# Shaping a minibinder against Haemophilus influenzae RecX

RecX is a bacterial regulator of the recombination protein RecA, and the target here came from Haemophilus influenzae. The site covered its first helix and the adjoining loop, a region around a tryptophan, and further helices and loops beyond. All structures and binding effects described here were computed from models, and none was measured.

Target sequence: MSSLAFNYIVNLLSRREYSEFELRNKMQEKNFSEEEIDEALSRCQAKNWQSDRRFSENYLNSRVQKGYGVGRIRQELRQLKGVSSDIIDEVLMESEIDWYEMAENLLRKKFPNYNEQQTPKMKQKIWQYMLSHGFRSDEFADLIGQNQSEWD

Starting binder: PSKEEEEKEKIYIAELLLIIMLRRVREEPDKAIFKAKMFGPSKEDLEEALKKIKKIIKDGLEDIEEALQ

Backbone model:
Amino acid sequence: MSSLAFNYIVNLLSRREYSEFELRNKMQEKNFSEEEIDEALSRCQAKNWQSDRRFSENYLNSRVQKGYGVGRIRQELRQLKGVSSDIIDEVLMESEIDWYEMAENLLRKKFPNYNEQQTPKMKQKIWQYMLSHGFRSDEFADLIGQNQSEWD
Amino acid sequence: PSKEEEEKEKIYIAELLLIIMLRRVREEPDKAIFKAKMFGPSKEDLEEALKKIKKIIKDGLEDIEEALQ
């Protein structure tokens, strides 16, 4: 009943969730044939032991807790983890995450004075930091210096 | 492979399946707590989490029993 390919993949899955793409890469590195890989993955997916959707849900929650924005998470799931765009879109939609709130949380943590008057150099630093974390400018830009009084 | 070797492999696979089941069960409260922090507590969300946990355990126990046969 068991094969070496199947036993290998079950062992990996006992340690954490994996995307199908990640598992294919690891199994190819171990020189399993494409036929062996397909058969083992099909068995695990039929039993729901492996699921790109479940992997993506777990990945999303982990990356959000580390302060990453939607743009970076989409890119990582698609480009690094090989998850289909349809699954990524579904997972993001069902999560109902408020990315504007997430952006403010990161700003508060990393730049405690973000809402006070900022020099142009500091504004650029904050912008670059937030963009590098995958947030869109409309999610954070209006928060920078928001406490500036129209009477100042 | 001997009958003894086949039995040891079945036990090993069953142990891995148990670990998979428990890991998945453990992940559901973390998801529910995260959702409650974002949107506030919800009876419906808790009932959904419990339903998922029950299914994970039921399916996992069936898989383990099958592996040992």

The 69-residue binder laid its first helix across the site, while its second helix reached the target's Lys47 and Trp49. Each variant was built on and compared with the working design, meaning the best one up to that point.

## Along the binder's first helix

The first variant combined p.Ile13Leu and p.Leu16Ile. Binder Ile13 had rested against target Asn7, and binder Leu16 against target Val10 and Asn11. Predicted binding was essentially unchanged, so neither edit was kept. Leu13 met the target's Phe6 instead, Ile16 touched only its Val10, and binder Glu9 lost a hydrogen bond to target Asn7. Rearranging the branches of two hydrophobic side chains apparently just traded contacts.

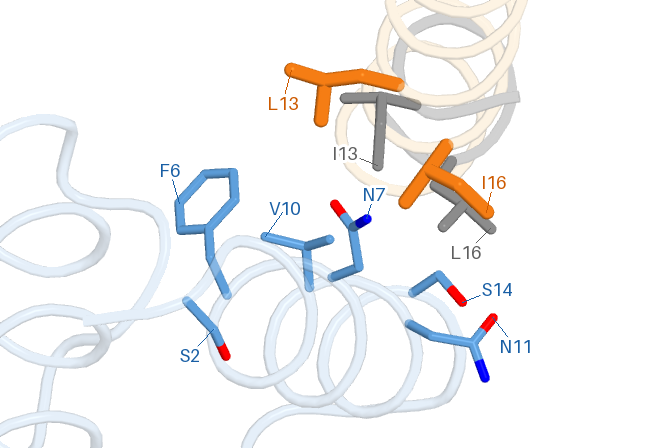
The edits p.Ile13Leu and p.Leu16Ile near target Phe6, Asn7, Val10 and Asn11, with old side chains gray, new ones orange and target residues blue. Throughout, dashed lines are the polar contacts of just the one model drawn; the text counts only contacts that most of the models share.

Next came p.Arg24Ser with p.Met38Tyr. Binder Arg24 had hydrogen-bonded to the backbone of target Asn48 and lain against target Arg54, despite their shared charge, while binder Met38 touched target Ile97. The calculation strongly disfavored the pair. No reliable binding pose emerged, so the short serine and the bulky tyrosine could not be judged separately.

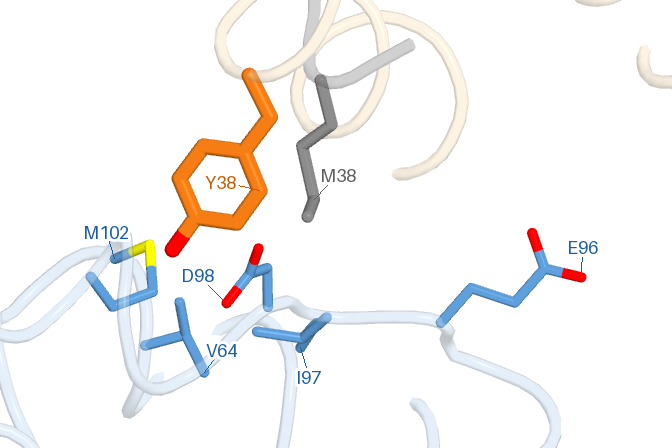
The edit p.Met38Tyr beside target Val64, Glu96, Ile97 and Met102.

With p.Ile13Phe, an aromatic ring replaced the binder side chain next to target Asn7. This made little difference to predicted binding. The ring reached the target's Phe6, Val10 and Trp49, but binder Glu9 again lost its bond to target Asn7, perhaps offsetting the extra hydrophobic contact.

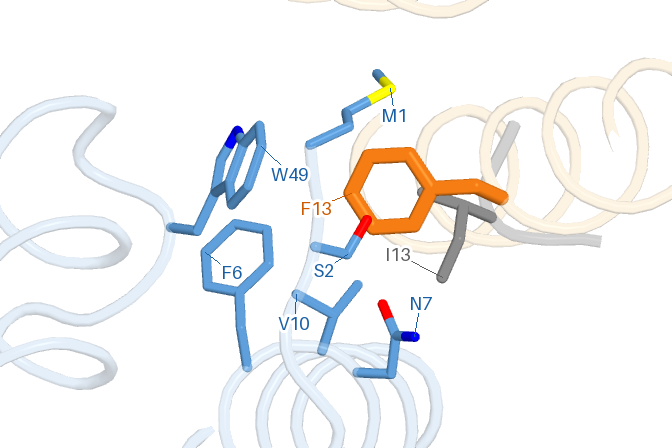
The edit p.Ile13Phe among target Phe6, Asn7, Val10 and Trp49.

The same neighbor of target Asn7 was then changed by p.Ile13Leu alone. The calculation was indifferent, and the starting sequence remained the working design. Leucine sat against the target's Phe6 and Val10, and the same Glu9 bond disappeared. Binder position 13 seemed to accept several hydrophobic shapes.

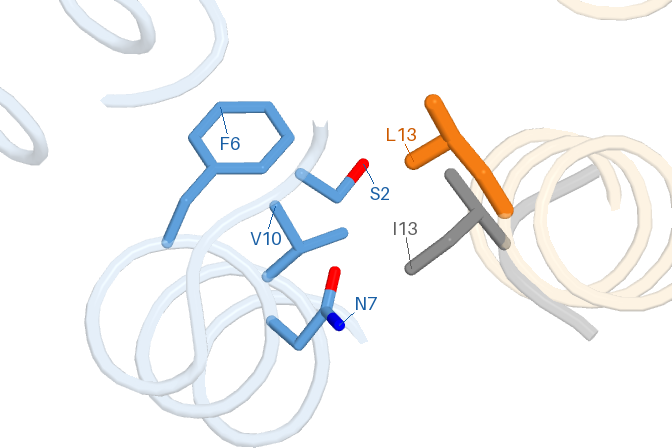
The edit p.Ile13Leu near target Phe6, Asn7 and Val10.

## Between target Asn48 and Asn58

The edit p.Arg24Lys kept a positive charge on the binder residue that met the target's Asn48 backbone and Arg54. It was predicted to impair binding severely, and the model could not place the binder with confidence. Charge alone was evidently insufficient. Arginine's flat guanidinium group can donate several hydrogen bonds and stack against another arginine, and lysine's small amino tip probably could not reproduce that arrangement.

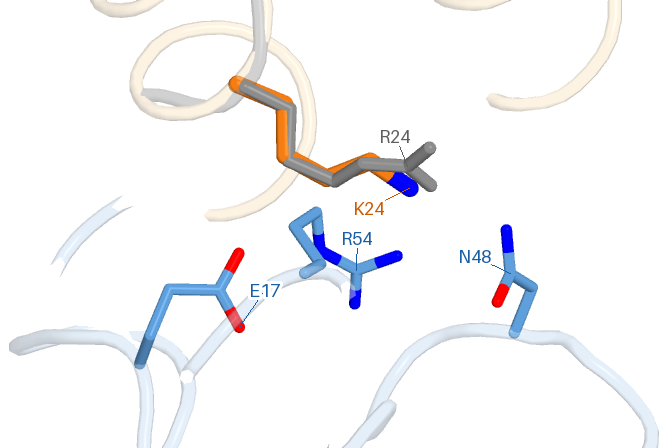
The edit p.Arg24Lys with target Glu17, Asn48 and Arg54.

Another variant repeated p.Arg24Lys and added p.Glu27Val. Binder Glu27 had hydrogen-bonded to target Asn58 while sitting near the like-charged target Glu17. This too was heavily disfavored, with no dependable pose. Removing a possible repulsion did not rescue the lysine, and the valine's own effect stayed unknown.

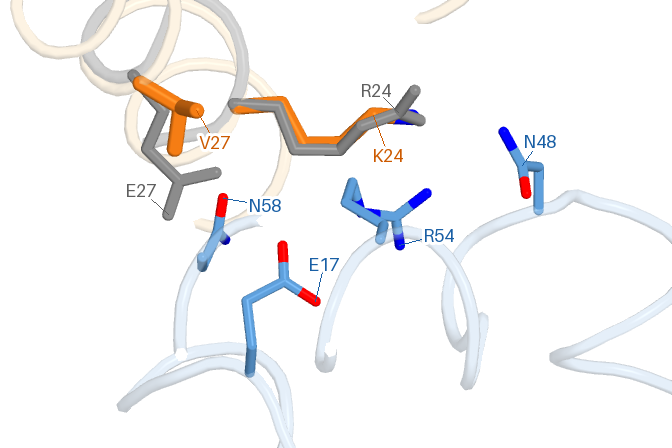
The edits p.Arg24Lys and p.Glu27Val with target Glu17, Asn48, Arg54 and Asn58.

## The face of the target's first helix

In p.Leu16Asn, an amide replaced the binder leucine lying on target Val10 and Asn11. The edit was predicted to improve binding, and the variant became the working design. Asn16 kept both contacts, reached target Ser14, and hydrogen-bonded to Asn11 and Ser14. Nearby, the binder's Glu9, Tyr12 and Ile13 gained contacts with the target's Ser3, Asn7 and Phe6, respectively. Asparagine likely suited this partly polar surface because it is close to leucine in size yet can pair with an amide and a hydroxyl.

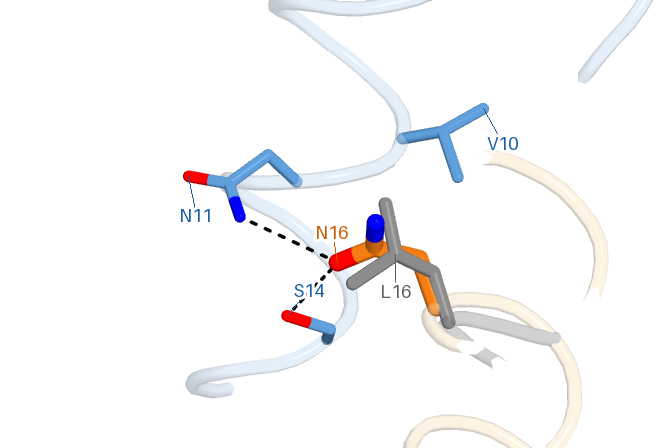
The edit p.Leu16Asn against target Val10, Asn11 and Ser14.

The edits p.Glu9Asn and p.Lys52Asn followed together. Binder Glu9 had been bonding to target Ser3 and Asn7, whereas Lys52, on the binder's second helix, had no steady partner on the target. The calculation favored this variant, and both edits were carried forward. Asn9 hydrogen-bonded to target Ser2 and Asn7, Asn52 stayed out of contact, and binder Lys31 lost its bond to target Asn58. A short, neutral amide may fit this polar edge well, but neither edit was tested alone.

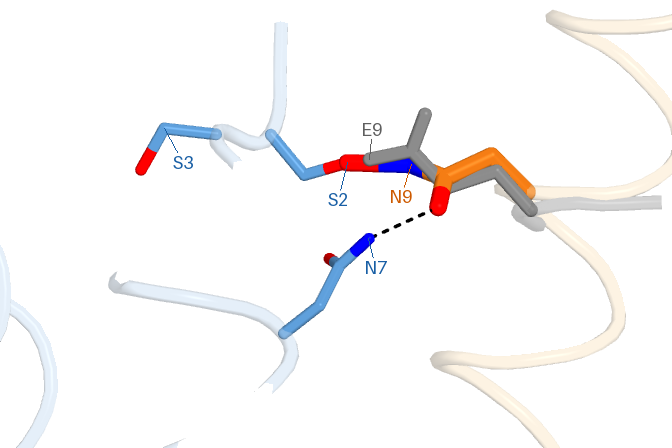
The edit p.Glu9Asn near target Ser2, Ser3 and Asn7.

## The charged center and its flanks

One variant paired p.Arg24Met with p.Lys51Arg. Binder Arg24 still lay against target Arg54, and binder Lys51 made no lasting target contact. Predicted binding suffered greatly. Met24 only grazed the target's Glu17, Asn48 and Arg54, Arg51 found no partner, and binder Asn9 lost its bond to target Ser2. Given the earlier lysine result, the missing guanidinium was the likelier cause.

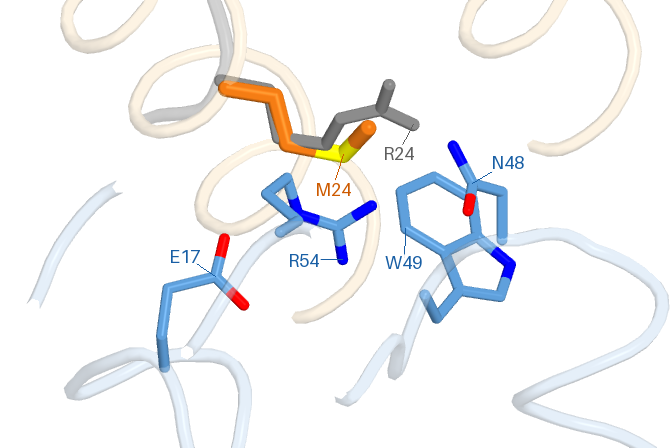
The edit p.Arg24Met with target Glu17, Asn48, Trp49 and Arg54.

The reversal p.Asn16Leu came with p.Met38Val. Binder Asn16 had been bonding to target Asn11 and Ser14, and binder Met38 now touched both Ile97 and Met102 of the target. The combination was strongly disfavored. The pose shifted, Leu16 retained packing without the hydrogen bonds, and Val38 scarcely reached target Met102. The binder's Asn9, Tyr12 and Ile13 also lost contacts. Both edits plausibly contributed, one by removing polar partners and the other by shortening a hydrophobic side chain.

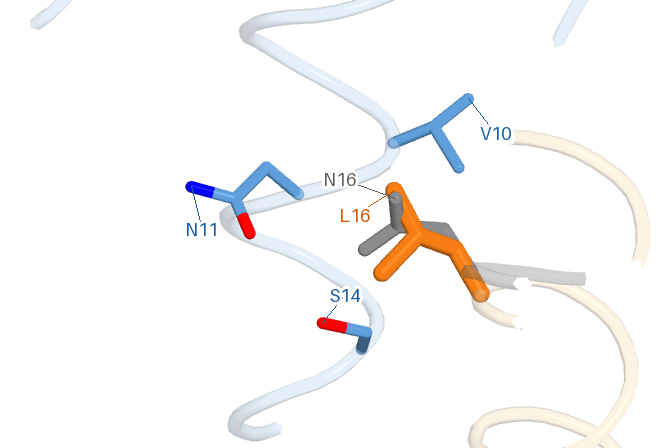
The edit p.Asn16Leu against target Val10, Asn11 and Ser14.

Two positive charges were replaced in p.Arg23Leu and p.Lys31Glu. Binder Arg23 had formed a salt bridge with target Glu17, bonded to the backbone of target Leu13 and leaned on target Arg16. Binder Lys31 merely brushed target Glu57 and Asn58. The edits were predicted to impair binding substantially. Leu23 touched only target Ser14, while Glu31 gained a hydrogen bond to target Asn61. Losing the arginine's polar network was the probable cost, though the pairing left that unproven.

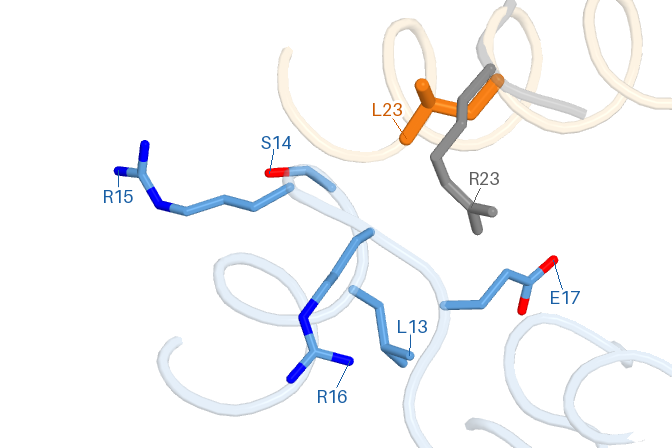
The edit p.Arg23Leu beside the target stretch from Leu13 to Glu17.

The edit p.Ile19Phe enlarged the binder residue resting on target Ser14. Predicted binding stayed about level, and the edit was not adopted. Phe19 kept the same partner, and neighboring binder Ile20 gained contact with target Trp49. A small serine presumably offered the ring little extra surface.

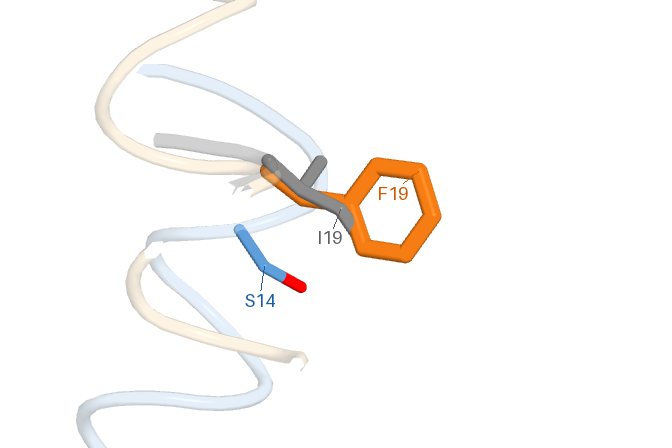
The edit p.Ile19Phe next to target Ser14.

With p.Met38Ala, the binder side chain touching target Ile97 and Met102 was cut to a methyl group. The calculation disfavored it by a wide margin. Ala38 held no steady target contact, binder Phe39 left target Glu96, and distant binder Asn9 lost its bond to target Ser2. This single edit suggested that methionine's long, flexible chain anchored one end of the interface.

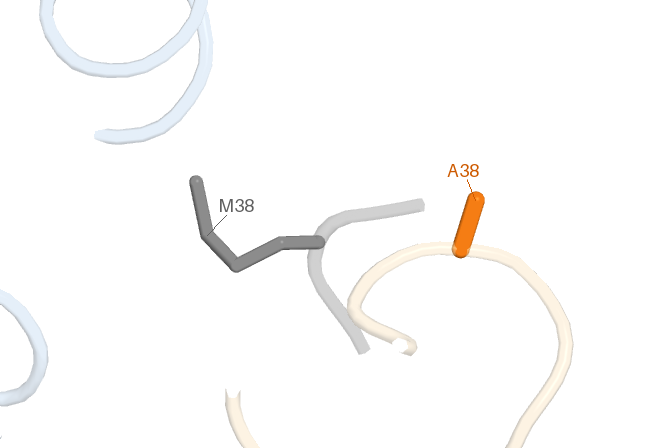
The edit p.Met38Ala, with the old binder laid onto the new pose and no target residue near enough to draw.

## Around target Ser14, Trp49 and Val64

The edit p.Ile19Phe returned alongside p.Glu47Leu. Binder Ile19 lay on target Ser14, and binder Glu47 had no steady target contact. Together they were predicted to improve binding, and both entered the working design. Phe19 stayed on Ser14 and Leu47 stayed out of contact, while the binder's Ile20 and Glu27 gained packing against the target's Trp49 and Glu17, respectively. Since Phe19 alone had been neutral, the gain seemed to need Leu47, by itself or in combination. The contacts did not explain why.

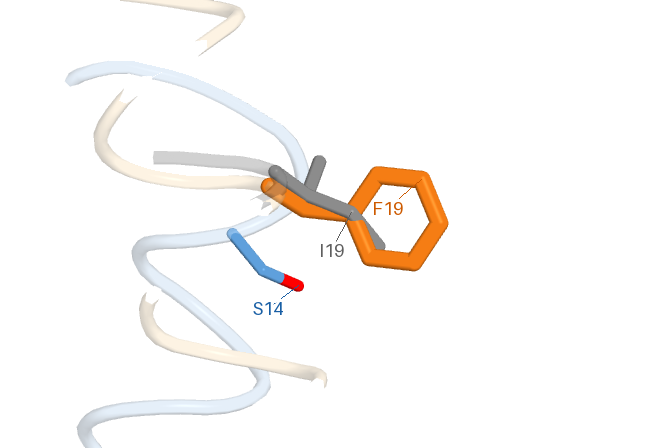
The edit p.Ile19Phe beside target Ser14.

Two binder rings were removed by p.Phe19Asn and p.Phe34Leu. Phe19 had covered target Ser14, and Phe34 had spanned target Asn61, Val64 and Gln65. The calculation disfavored the variant. Asn19 still touched Ser14, but Leu34 no longer reached Val64, and binder Met38 lost target Met102. Thinner hydrophobic packing at this end was a plausible reason, although position 19 may have shared the cost.

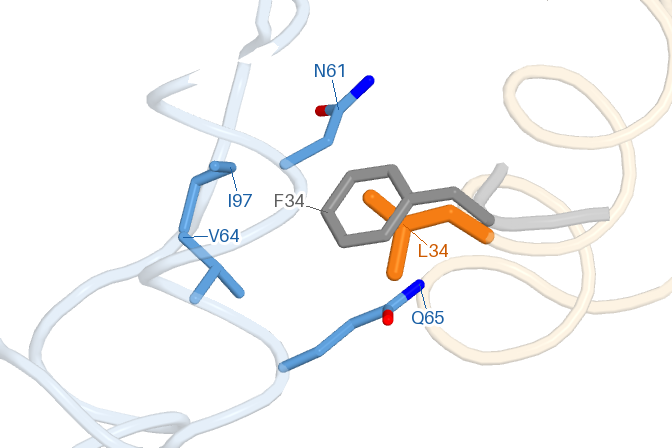
The edit p.Phe34Leu near target Asn61, Val64, Gln65 and Ile97.

Another variant joined p.Ile20Tyr to p.Arg24Glu. Binder Ile20 had nestled against target Leu13, Ser14 and Trp49, and binder Arg24 had engaged the target's Asn48 backbone and Arg54. A large loss of binding was predicted, and both edits were dropped. Tyr20 kept the packing and added hydrogen bonds to the target's Trp49 backbone and Arg54, but Glu24 made no stable contact. Although an acid might seem a natural partner for Arg54, it could not donate the backbone hydrogen bond. The tyrosine's own effect remained unresolved.

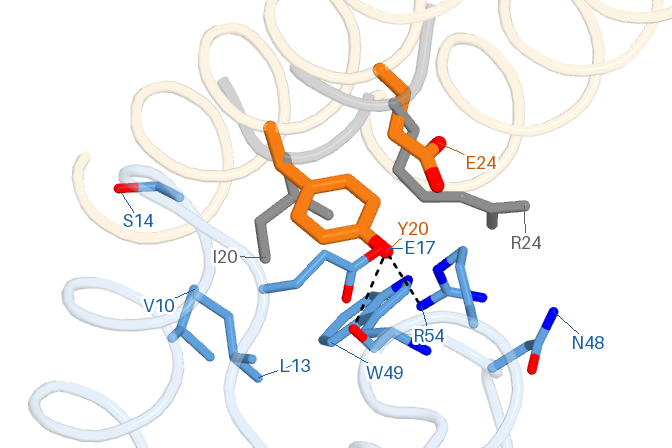
The edits p.Ile20Tyr and p.Arg24Glu among target Leu13, Ser14, Asn48, Trp49 and Arg54.

## What RecX wants from a binder

The best design overall carried p.Glu9Asn, p.Leu16Asn, p.Ile19Phe, p.Glu47Leu and p.Lys52Asn. Its modelled interface was confident, and the calculation favored it strongly over the start.

Final binder: PSKEEEEKNKIYIAENLLFIMLRRVREEPDKAIFKAKMFGPSKEDLLEALKNIKKIIKDGLEDIEEALQ

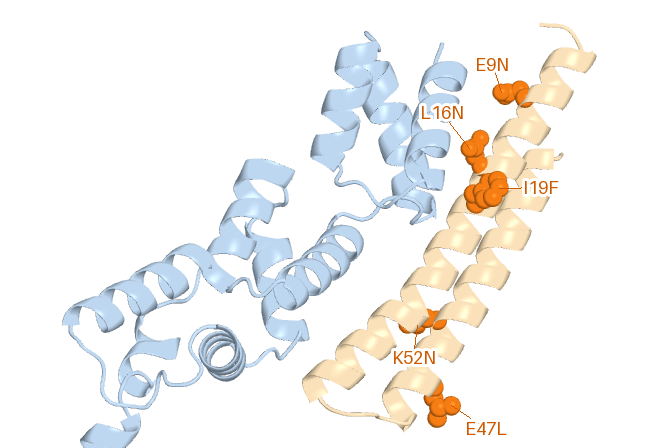
The whole final complex, with the target pale blue, the binder pale orange and side chains that differ from the start shown as orange spheres.

The predictions favored arginine at binder position 24, facing the target's Asn48 backbone and Arg54, and a long hydrophobic methionine at 38, reaching the target's Val64, Ile97 and Met102. At binder position 16, they preferred a small amide able to bond with target Asn11 and Ser14. Paired edits gave less direct support for the binder's Arg23 against target Glu17, its aromatic Phe34 over target Val64, and its Asn9 beside target Asn7.

Binder positions 13 and 19 tolerated larger hydrophobic side chains, with no predicted gain from those edits alone. The binder's Leu17, Ile20 and Asp63 surrounded target Trp49, and its Asp63 and Glu66 formed salt bridges with target Lys47, but none was tested singly.

The predictions argued most clearly against replacing binder Arg24, even with lysine, shortening Met38, or trading the hydrogen bonds of Asn16 for purely hydrophobic contact.